Designing a minibinder for the methyltransferase RsmD

The target is the 16S rRNA (guanine(966)-N(2))-methyltransferase RsmD from Bacteroidota.

Target sequence: MRIISGKFGGRRLTPPGKIPARPTTDKAKEALFNILVNRYDLAGLQVLDLFAGTGNISFEFISRGCPGVVAVERNFSSVSFMNQVKEELQVSELQVVRADVFRFLKTDTGRYDLIFADPPYDLHNFTDIVYTVFERKMLKKNGCLIVEHSNLVNTGNLPGFREKRQYGQSGFSFFEDASEDHVQDHE

Starting binder sequence: QPDRRLSEEQRARIRRYYEEARRLYREMGPEILNSPEFNRFAWYVHNLWKEGYLSEEELRELYREFVQ

In silico complex, binder last:
């Protein structure tokens, strides 16, 4: 995987038994972060990265100045790699949590400006993530849940849906808990 | 070419999910694209592609019957 921009931009991170991320994956990540920097000051955000893998998204946030990232991953080798990179880069901004994401979501007490999820499974698991995040009030005011999925997956009927953006084979769906922040909707 | 080799378990799961999604597509048409069965298939192969187990060409081939 490659960090695209920020203080670690251009650095390649190669997990054991993995090959560097493909150009289309890098392009999808670049497109996602172009959206995010236009909407947020990343230096002010608390971020949760669900199904973090080897930290592709987590390290990009940190490289771009995000002061706090919690990365949740159950796979030991992926967690070990993230911790190795955390030490090599000396980034205390990253907290790596080895856990099942669904159990983490039921017990976590944190509140986040952005929650990113790249679930390895079907829409059923995706729906549970969206439902739990809203039920547990895990987003801060004006916070956003972002889910990466196949471009062919439709998400427009899910609660809190705002938009879907697509880049190559990847789709990113944006969800907001809008129940508390509708003052600007007055005509 | 993919950067990594699929295991026997991964190949069997692709086949199982693909055949289930394909069967439902023949029965229901494009409505399957919102179903749990299609999403399970689509997300599994999407993640395999992201991790380097599938080329973009192989991923597009797996999706070909579902894209109209």
């Amino acid at each position: 995987m490659r960090i695209i921009s920020g203080k670690f931009g251009g650095r390649r991170l190669t997990p054991p038994g993995k090959i560097p991320a493909r150009p289309t994956t890098d392009k999808a990540k670049e497109a996602l972060f172009n959206i995010l920097v236009n909407r947020y000051d990343l230096a002010g955000l608390q971020v949760l990265d669900l199904f973090a893998g080897t930290g592709n998204i987590s390290f990009e946030f940190i490289s771009r100045g995000c002061p706090g990232v919690v990365a949740v991953e159950r796979n030991f080798s992926s967690v070990s790699f993230m911790n190795q990179v955390k030490e090599e880069l000396q980034v205390s901004e990253l907290q790596v949590v080895r856990a099942d994401v669904f159990r983490f979501l039921k017990t976590d007490t944190g509140r986040y400006d952005l929650i990113f999820a790249d679930p390895p499974y079907d829409l059923h698991n995706f729906t549970d993530i969206v439902y739990t995040v809203f039920e547990r009030k895990m987003l801060k005011k004006n916070g956003c849940l972002i889910v990466e999925h196949s471009n062919l997956v439709n998400t427009g009927n899910l609660p809190g849906f705002r938009e879907k953006r697509q880049y190559g084979q990847s789709g990113f769906s944006f969800f907001e808990d809008a129940s508390e922040d509708h003052v600007q909707d007055h005509e | 070419q993919p950067d990594r080799r699929l295991s026997e378990e991964q190949r069997a799961r692709i086949r199982r999910y693909y055949e289930e999604a394909r069967r439902l597509y023949r029965e229901m048409g494009p409505e399957i694209l919102n179903s749990p069965e299609f999403n399970r298939f689509a997300w599994y192969v999407h993640n395999l592609w992201k991790e380097g187990y599938l080329s973009e060409e192989e991923l597009r081939e797996l999706y070909r019957e579902f894209v109209q």

Nothing here is measured: all structures and effects on binding are computed predictions.

1. What is the predicted verdict on phenylalanine in place of binder Tyr44 and alanine in place of Asn47: tighter, looser or the same binding? Result: much tighter, as modelled. Both new side chains, in the binder's third helix, rest against target Tyr121. Tyr44 had no steady contact, while Asn47 touched target Pro120 and hydrogen-bonded to the Pro119 backbone. Binder Gln10 also engages the target tyrosine now. Nonpolar surroundings probably suit that ring, though the two effects cannot be separated. This candidate becomes the template, the best design so far, on which further replacements are made.

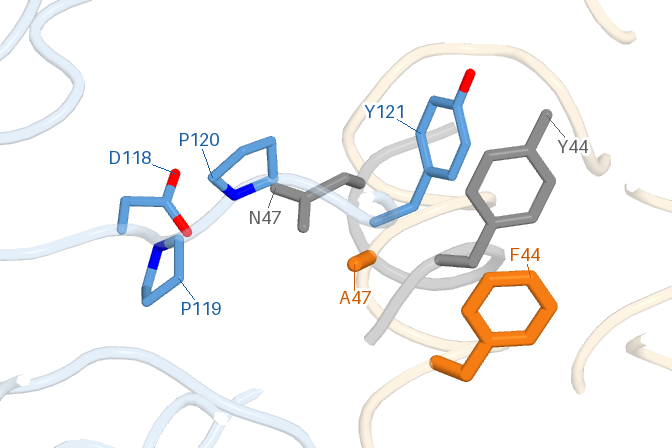
Phe44 and Ala47 near target Pro119, Pro120 and Tyr121, with old side chains gray, new ones orange and target residues blue. Dashes in these pictures mark polar contacts in a single prediction; the description keeps to bonds found in a majority of the models.

2. True or false: with tyrosine in place of Asp3 and phenylalanine in place of Trp43, the binder is predicted to bind less tightly than the template. Result: false; predicted binding is tighter. Loop position 3 makes no steady contact either way. Phe43 keeps the tryptophan's contacts with target Pro119, Phe126 and His149 but gives up Pro120, Tyr121 and Leu123. The smaller ring may fit more comfortably, though neither replacement is tested alone. Both enter the template.

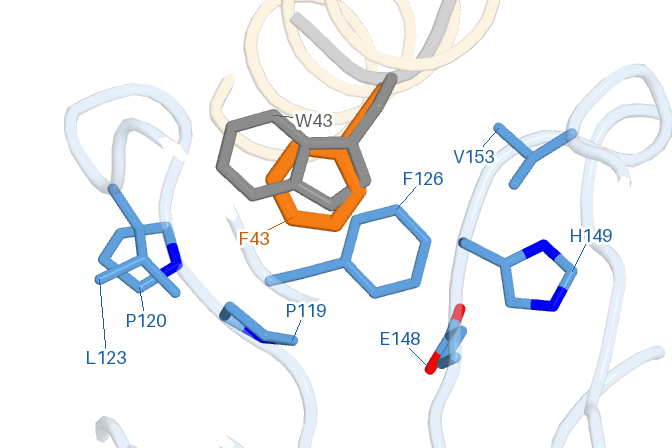
Phenylalanine replacing Trp43, near target Pro119, Phe126 and His149.

3. Do alanine in place of Leu33, arginine in place of His46 and histidine in place of Leu48 raise predicted affinity? Result: no, they reduce it greatly. Arg46 forms salt bridges with target Asp118 and Glu148 but loses the histidine's hydrogen bonds to target Ser150, Gln169 and Ser170. Position 48 leaves target Tyr121, position 33 loses its backbone bond to target Asn154, and the binder shifts. The new charge pairs apparently cannot compensate, and the template stands.

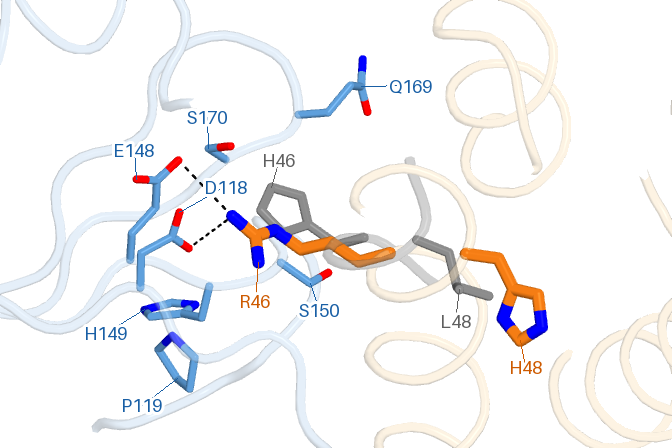
Arg46 and His48, with target Asp118, Glu148, Ser150 and Ser170.

4. Would the binder be expected to bind better or worse with tryptophan in place of Leu54, alanine in place of Glu56 and glutamate in place of Arg60? Result: far worse, apparently. In the template, the Leu54 backbone hydrogen-bonds to target Arg22, Glu56 bonds to target Gln169, and Arg60 grazes that glutamine. The candidate cannot be placed reliably on the target, so the cause is uncertain. It is dropped.

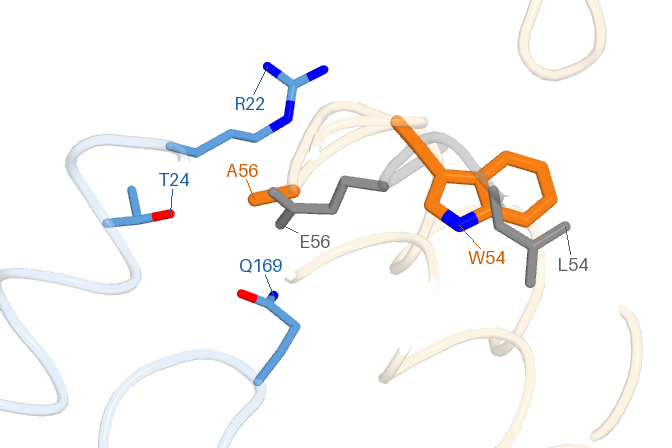
Trp54 and Ala56, with target Arg22, Thr24 and Gln169.

5. Is tighter or looser binding predicted with arginine in place of Asn39 and phenylalanine in place of Leu59? Result: much looser. Arg39 keeps the hydrogen bond to the target's Asn154 backbone but trades contact with Val153 for Phe126 and Asn157. Phe59 meets target Gln169 as leucine did, yet binder Glu56 loses hold of that glutamine. The bulkier side chains may unsettle their neighbours. Neither is kept.

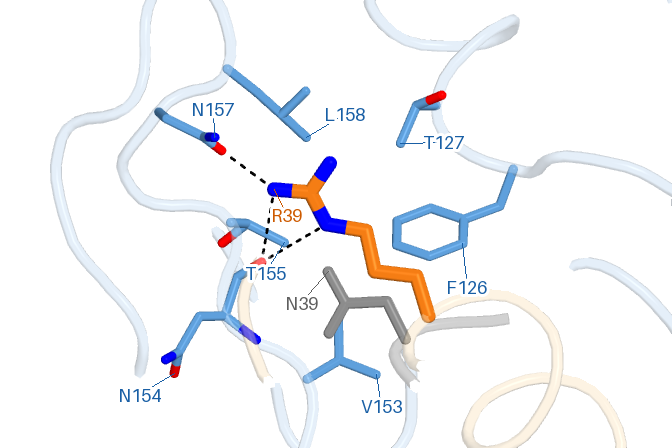
Arginine replacing Asn39, near target Phe126, Val153, Asn154 and Asn157.

6. How would phenylalanine in place of Leu33 and glycine in place of Phe44 affect complex formation? Result: it is predicted to be strongly disfavoured. Position 33 still bonds to target Asn154 through its backbone. Gly44, however, only brushes target Tyr121, against which the phenylalanine ring lay. Glycine removes nonpolar surface and tends to weaken helices, making it the likelier culprit. The template is unchanged.

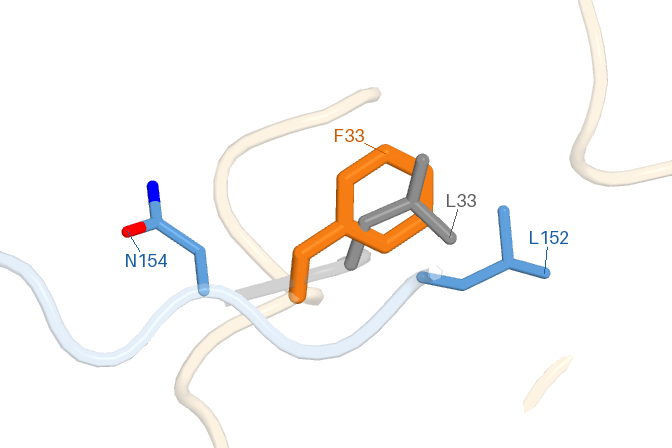
Phenylalanine replacing Leu33 near target Leu152 and Asn154, with the old binder overlaid on the new pose.

7. Give a predicted verdict on methionine in place of Lys50 and arginine in place of Glu51: tighter, looser or the same? Result: far looser. Met50 still touches target Glu148 but cannot form the lysine's salt bridges to it and to Asp118. Arg51 pairs with target Asp118 instead, while losing the glutamate's hydrogen bond to the target's Tyr121 backbone. This suggests that the exact position of the positive charge matters. The candidate is set aside.

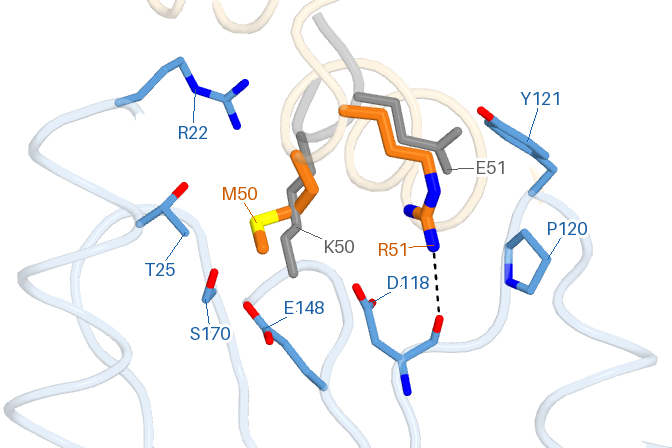
Met50 and Arg51, with target Asp118, Tyr121 and Glu148.

8. True or false: tyrosine in place of Arg13, methionine in place of Phe44 and threonine in place of Leu54 weaken predicted binding. Result: true, by a wide margin. In the template, Arg13 skims target Tyr121 and Asp122, Phe44 lies against that tyrosine, and the Leu54 backbone bonds to target Arg22. No dependable arrangement emerges for the new complex, so contacts cannot explain the loss. The template stays.

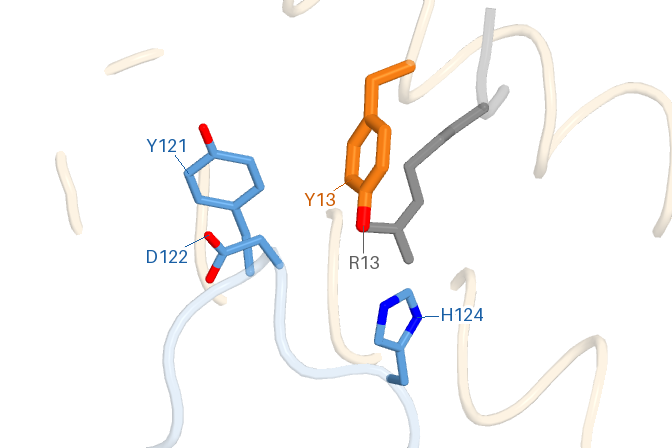
Tyrosine replacing Arg13, with target Tyr121, Asp122 and His124.

9. Do lysine in place of Tyr25, tryptophan in place of His46 and threonine in place of Val67 raise predicted affinity? Result: yes, it improves. Trp46 keeps the histidine's contacts with target His149, Ser150, Gln169 and Ser170 and adds Glu148. Its hydrogen bonds to the Gln169 backbone and Ser170 persist, though the one to Ser150 goes. A broader ring that still donates a hydrogen bond plausibly suits this polar strand surface. Thr67 reaches target Leu152, which valine no longer did, while position 25 stays clear of the target. The credit cannot be divided, and all three enter the template.

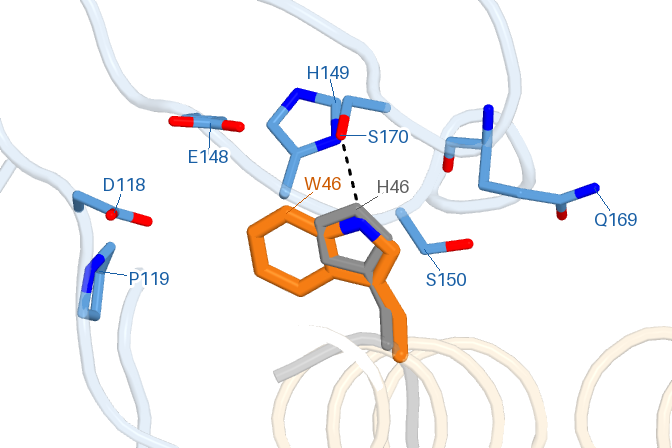
Tryptophan replacing His46, near target Glu148, His149, Gln169 and Ser170.

10. Would predicted binding be better or worse with glutamate in place of Arg4 and serine in place of Ala42? Result: worse. Glu4 loses the arginine's faint contact with target Ile19, and Ser42, like alanine, only grazes target Ser150, Leu152 and Val153. Binder Gln10 no longer lies against target Tyr121. These small changes offer no clear explanation, and the candidate is dropped.

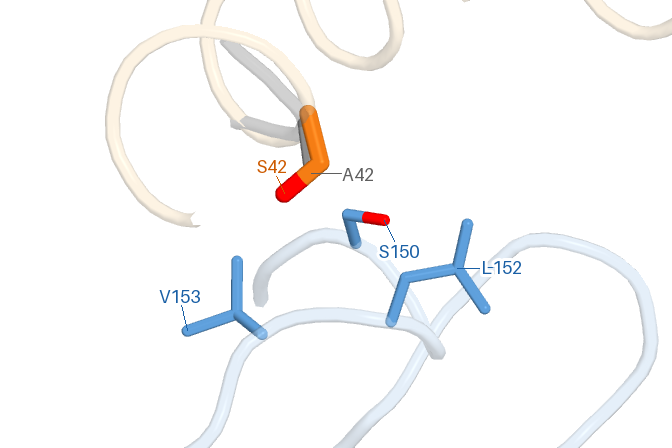
Serine replacing Ala42, near target Ser150, Leu152 and Val153.

11. Should tighter or looser binding be expected with tyrosine in place of Phe43 and isoleucine in place of Leu59? Result: much looser, as computed. Tyr43 retains contact with target Pro119, Phe126 and His149 and adds a hydrogen bond to the Pro119 backbone. Ile59 still meets target Gln169. The contacts do not account for the drop, though burying a hydroxyl or putting a beta-branched residue in a helix could be costly. The template stands.

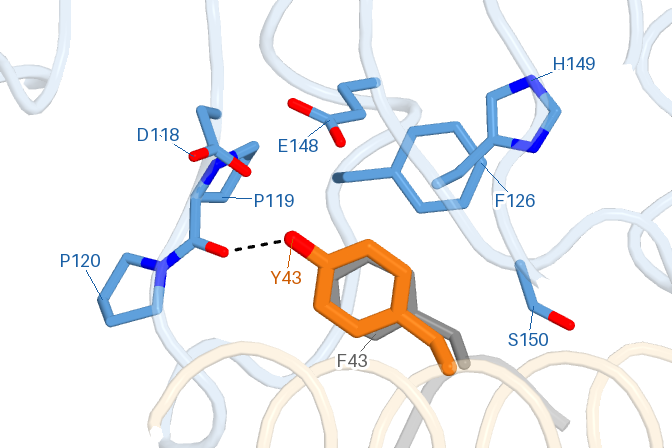
Tyrosine replacing Phe43, near target Pro119, Phe126 and His149.

12. What do leucine in place of Phe43, tryptophan in place of Phe44 and aspartate in place of Glu51 do to complex formation? Result: it is predicted to be heavily disfavoured. Leu43 keeps target His149 but exchanges Pro119 and Phe126 for Leu123 and Val153. Trp44 still touches target Tyr121, whereas Asp51, probably too short, loses that residue and Pro120. Binder Gln10 and Tyr53 also slip off the target's ring, suggesting that the cluster around it loosens. None is carried forward.

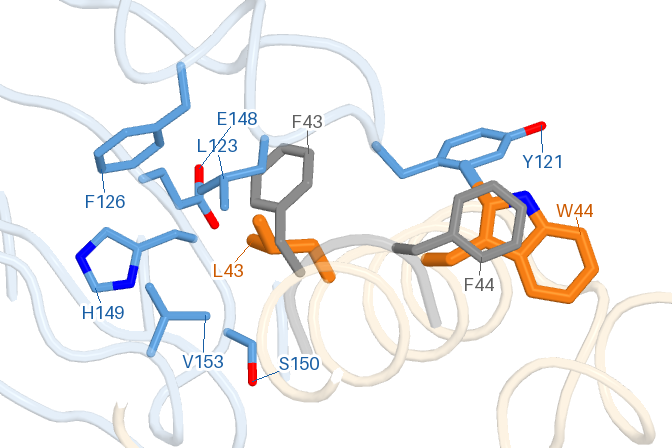
Leu43 and Trp44, with target Tyr121, Leu123, Phe126 and His149.

13. What is the predicted verdict on glycine in place of Tyr53 and arginine in place of Tyr63: tighter, looser or the same? Result: looser. Glycine gives up the binder loop's contact with target Tyr121. In the last helix, Arg63 stays against target Leu152 but hydrogen-bonds to Asn151 and Gln169 instead of Ser150. The new bonds seem not to repay the loss of aromatic surface, and the template is retained.

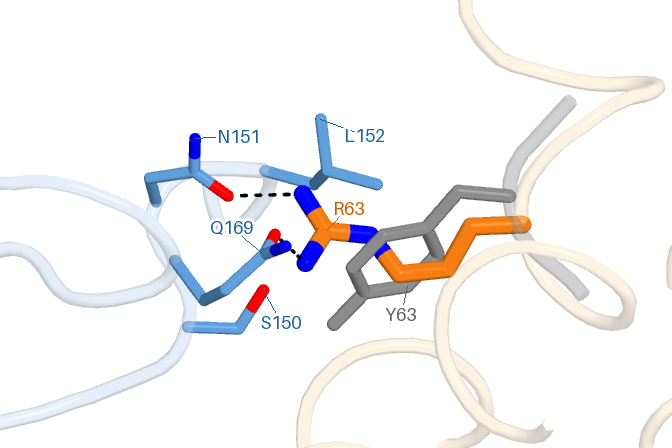
Arginine replacing Tyr63, near target Ser150, Asn151, Leu152 and Gln169.

14. True or false: glutamate in place of Asn34, histidine in place of Asn39 and leucine in place of Glu51 give less tight predicted binding. Result: true. Glu34 and His39 preserve the asparagines' hydrogen bonds to target Asn154. Leu51 touches target Tyr121 but cannot bond to its backbone and loses Pro120, while binder Gln10 and Tyr53 leave that tyrosine. As with aspartate, removing Glu51 may disturb this cluster. The candidate is not kept.

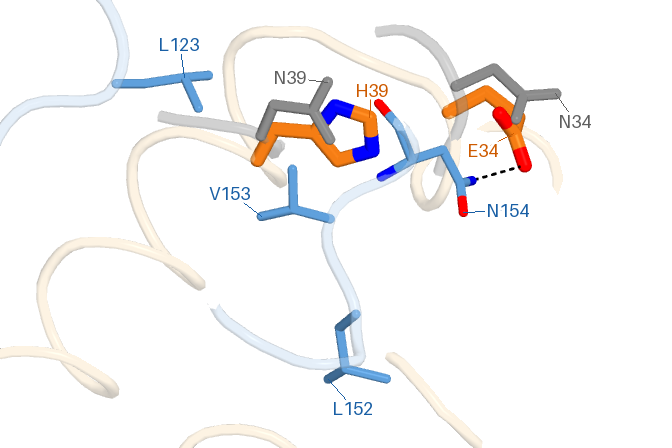
Glu34 and His39, with target Leu152, Val153 and Asn154.

15. Do tyrosine in place of Asn39 and tyrosine in place of Trp49 increase predicted affinity? Result: no, it falls sharply. Tyr39 keeps the asparagine's contacts with target Val153 and the Asn154 backbone. Tyr49 touches target Gln169, as tryptophan did, and adds hydrogen bonds to target Arg22 and Thr24. The contacts leave the loss unexplained, although every candidate with a larger residue at position 39 fares worse. The template stays.

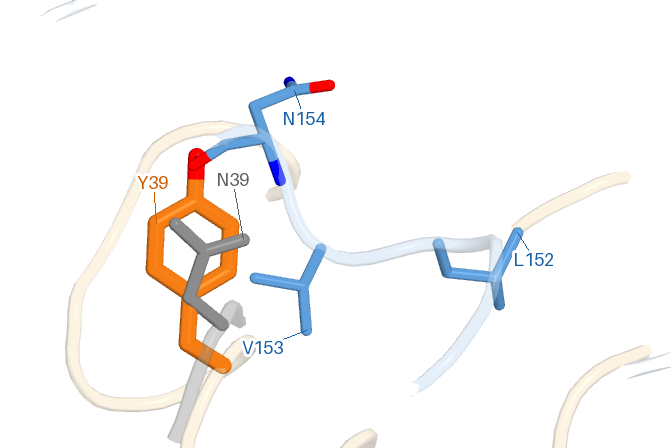
Tyrosine replacing Asn39, near target Leu152, Val153 and Asn154.

16. Would the binder be predicted to bind better or worse with aspartate in place of both Leu33 and Tyr63? Result: much worse. Asp33 makes a backbone hydrogen bond to target Asn154, which leucine only brushes in this template. Asp63 remains beside target Leu152 but loses the tyrosine's bond to Ser150. A short, charged side chain is probably a poor partner for that leucine. Both are discarded.

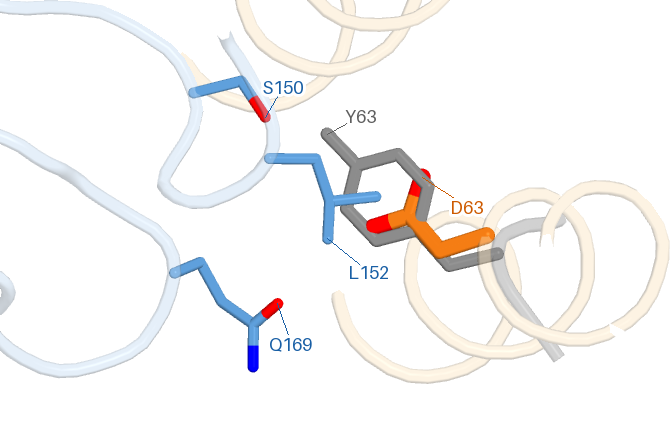
Aspartate replacing Tyr63, near target Ser150, Leu152 and Gln169.

17. Is predicted binding tighter or looser with valine in place of Phe38 and asparagine in place of Glu56? Result: far looser. Val38 loses the phenylalanine's contact with target Leu152, and Asn56 leaves target Gln169 and merely grazes Arg22. Both side chains are shorter and probably cannot reach their former partners. The template is unchanged.

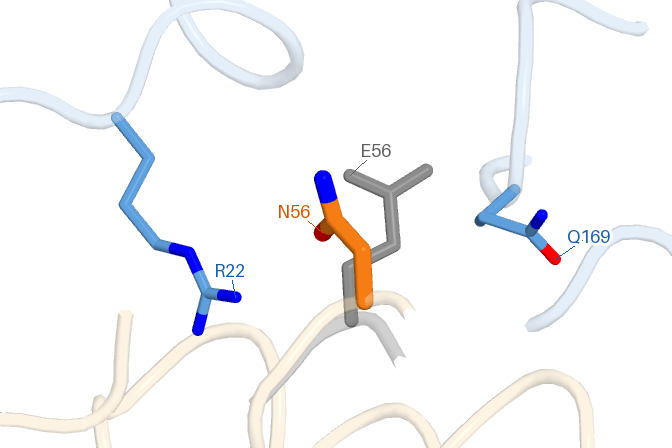
Asparagine replacing Glu56, with target Arg22 and Gln169.

The best design is candidate 9, carrying Tyr3, Lys25, Phe43, Phe44, Trp46, Ala47 and Thr67. Its interface is modelled with confidence, and it is predicted to bind far better than the starting binder.

Final binder sequence: QPYRRLSEEQRARIRRYYEEARRLKREMGPEILNSPEFNRFAFFVWALWKEGYLSEEELRELYREFTQ

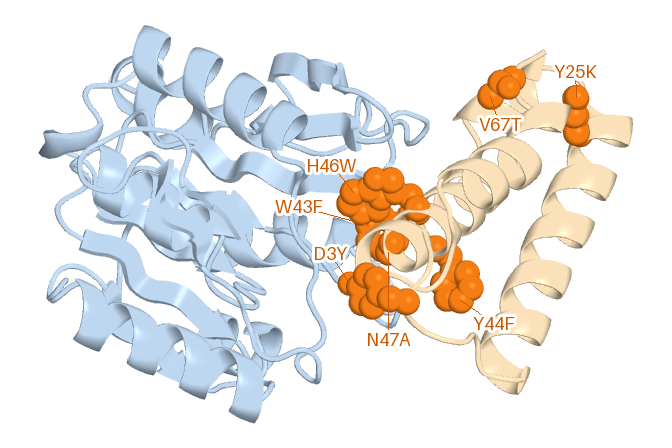
The final complex, with the target pale blue, the binder pale orange and side chains that differ from the start as orange spheres.

The predictions favour an interface carried by the binder's third helix, though replacements made in groups leave individual preferences tentative. Target Tyr121 is best surrounded by nonpolar Phe44, Ala47, Leu48 and Tyr53, with Gln10 and Glu51 supplying hydrogen bonds. Target Pro119, Phe126 and His149 suit phenylalanine at binder position 43. The target strands around His149 and Ser170 favour a broad, hydrogen-bonding ring such as Trp46, and acidic Asp118 and Glu148 favour the positive charge of Lys50. At the edges, binder Phe38, Tyr63 and Thr67 cover target Leu152, binder Asn34 and Asn39 bond to target Asn154, and binder Trp49, Glu56 and Leu59 flank target Gln169.

The predictions argue against stripping side chains from around target Tyr121 or Leu152, moving the charge of Lys50, replacing Glu51 or enlarging Asn39. They also discourage trading a snug fit for extra hydrogen bonds or salt bridges, which repeatedly appear in candidates expected to bind worse.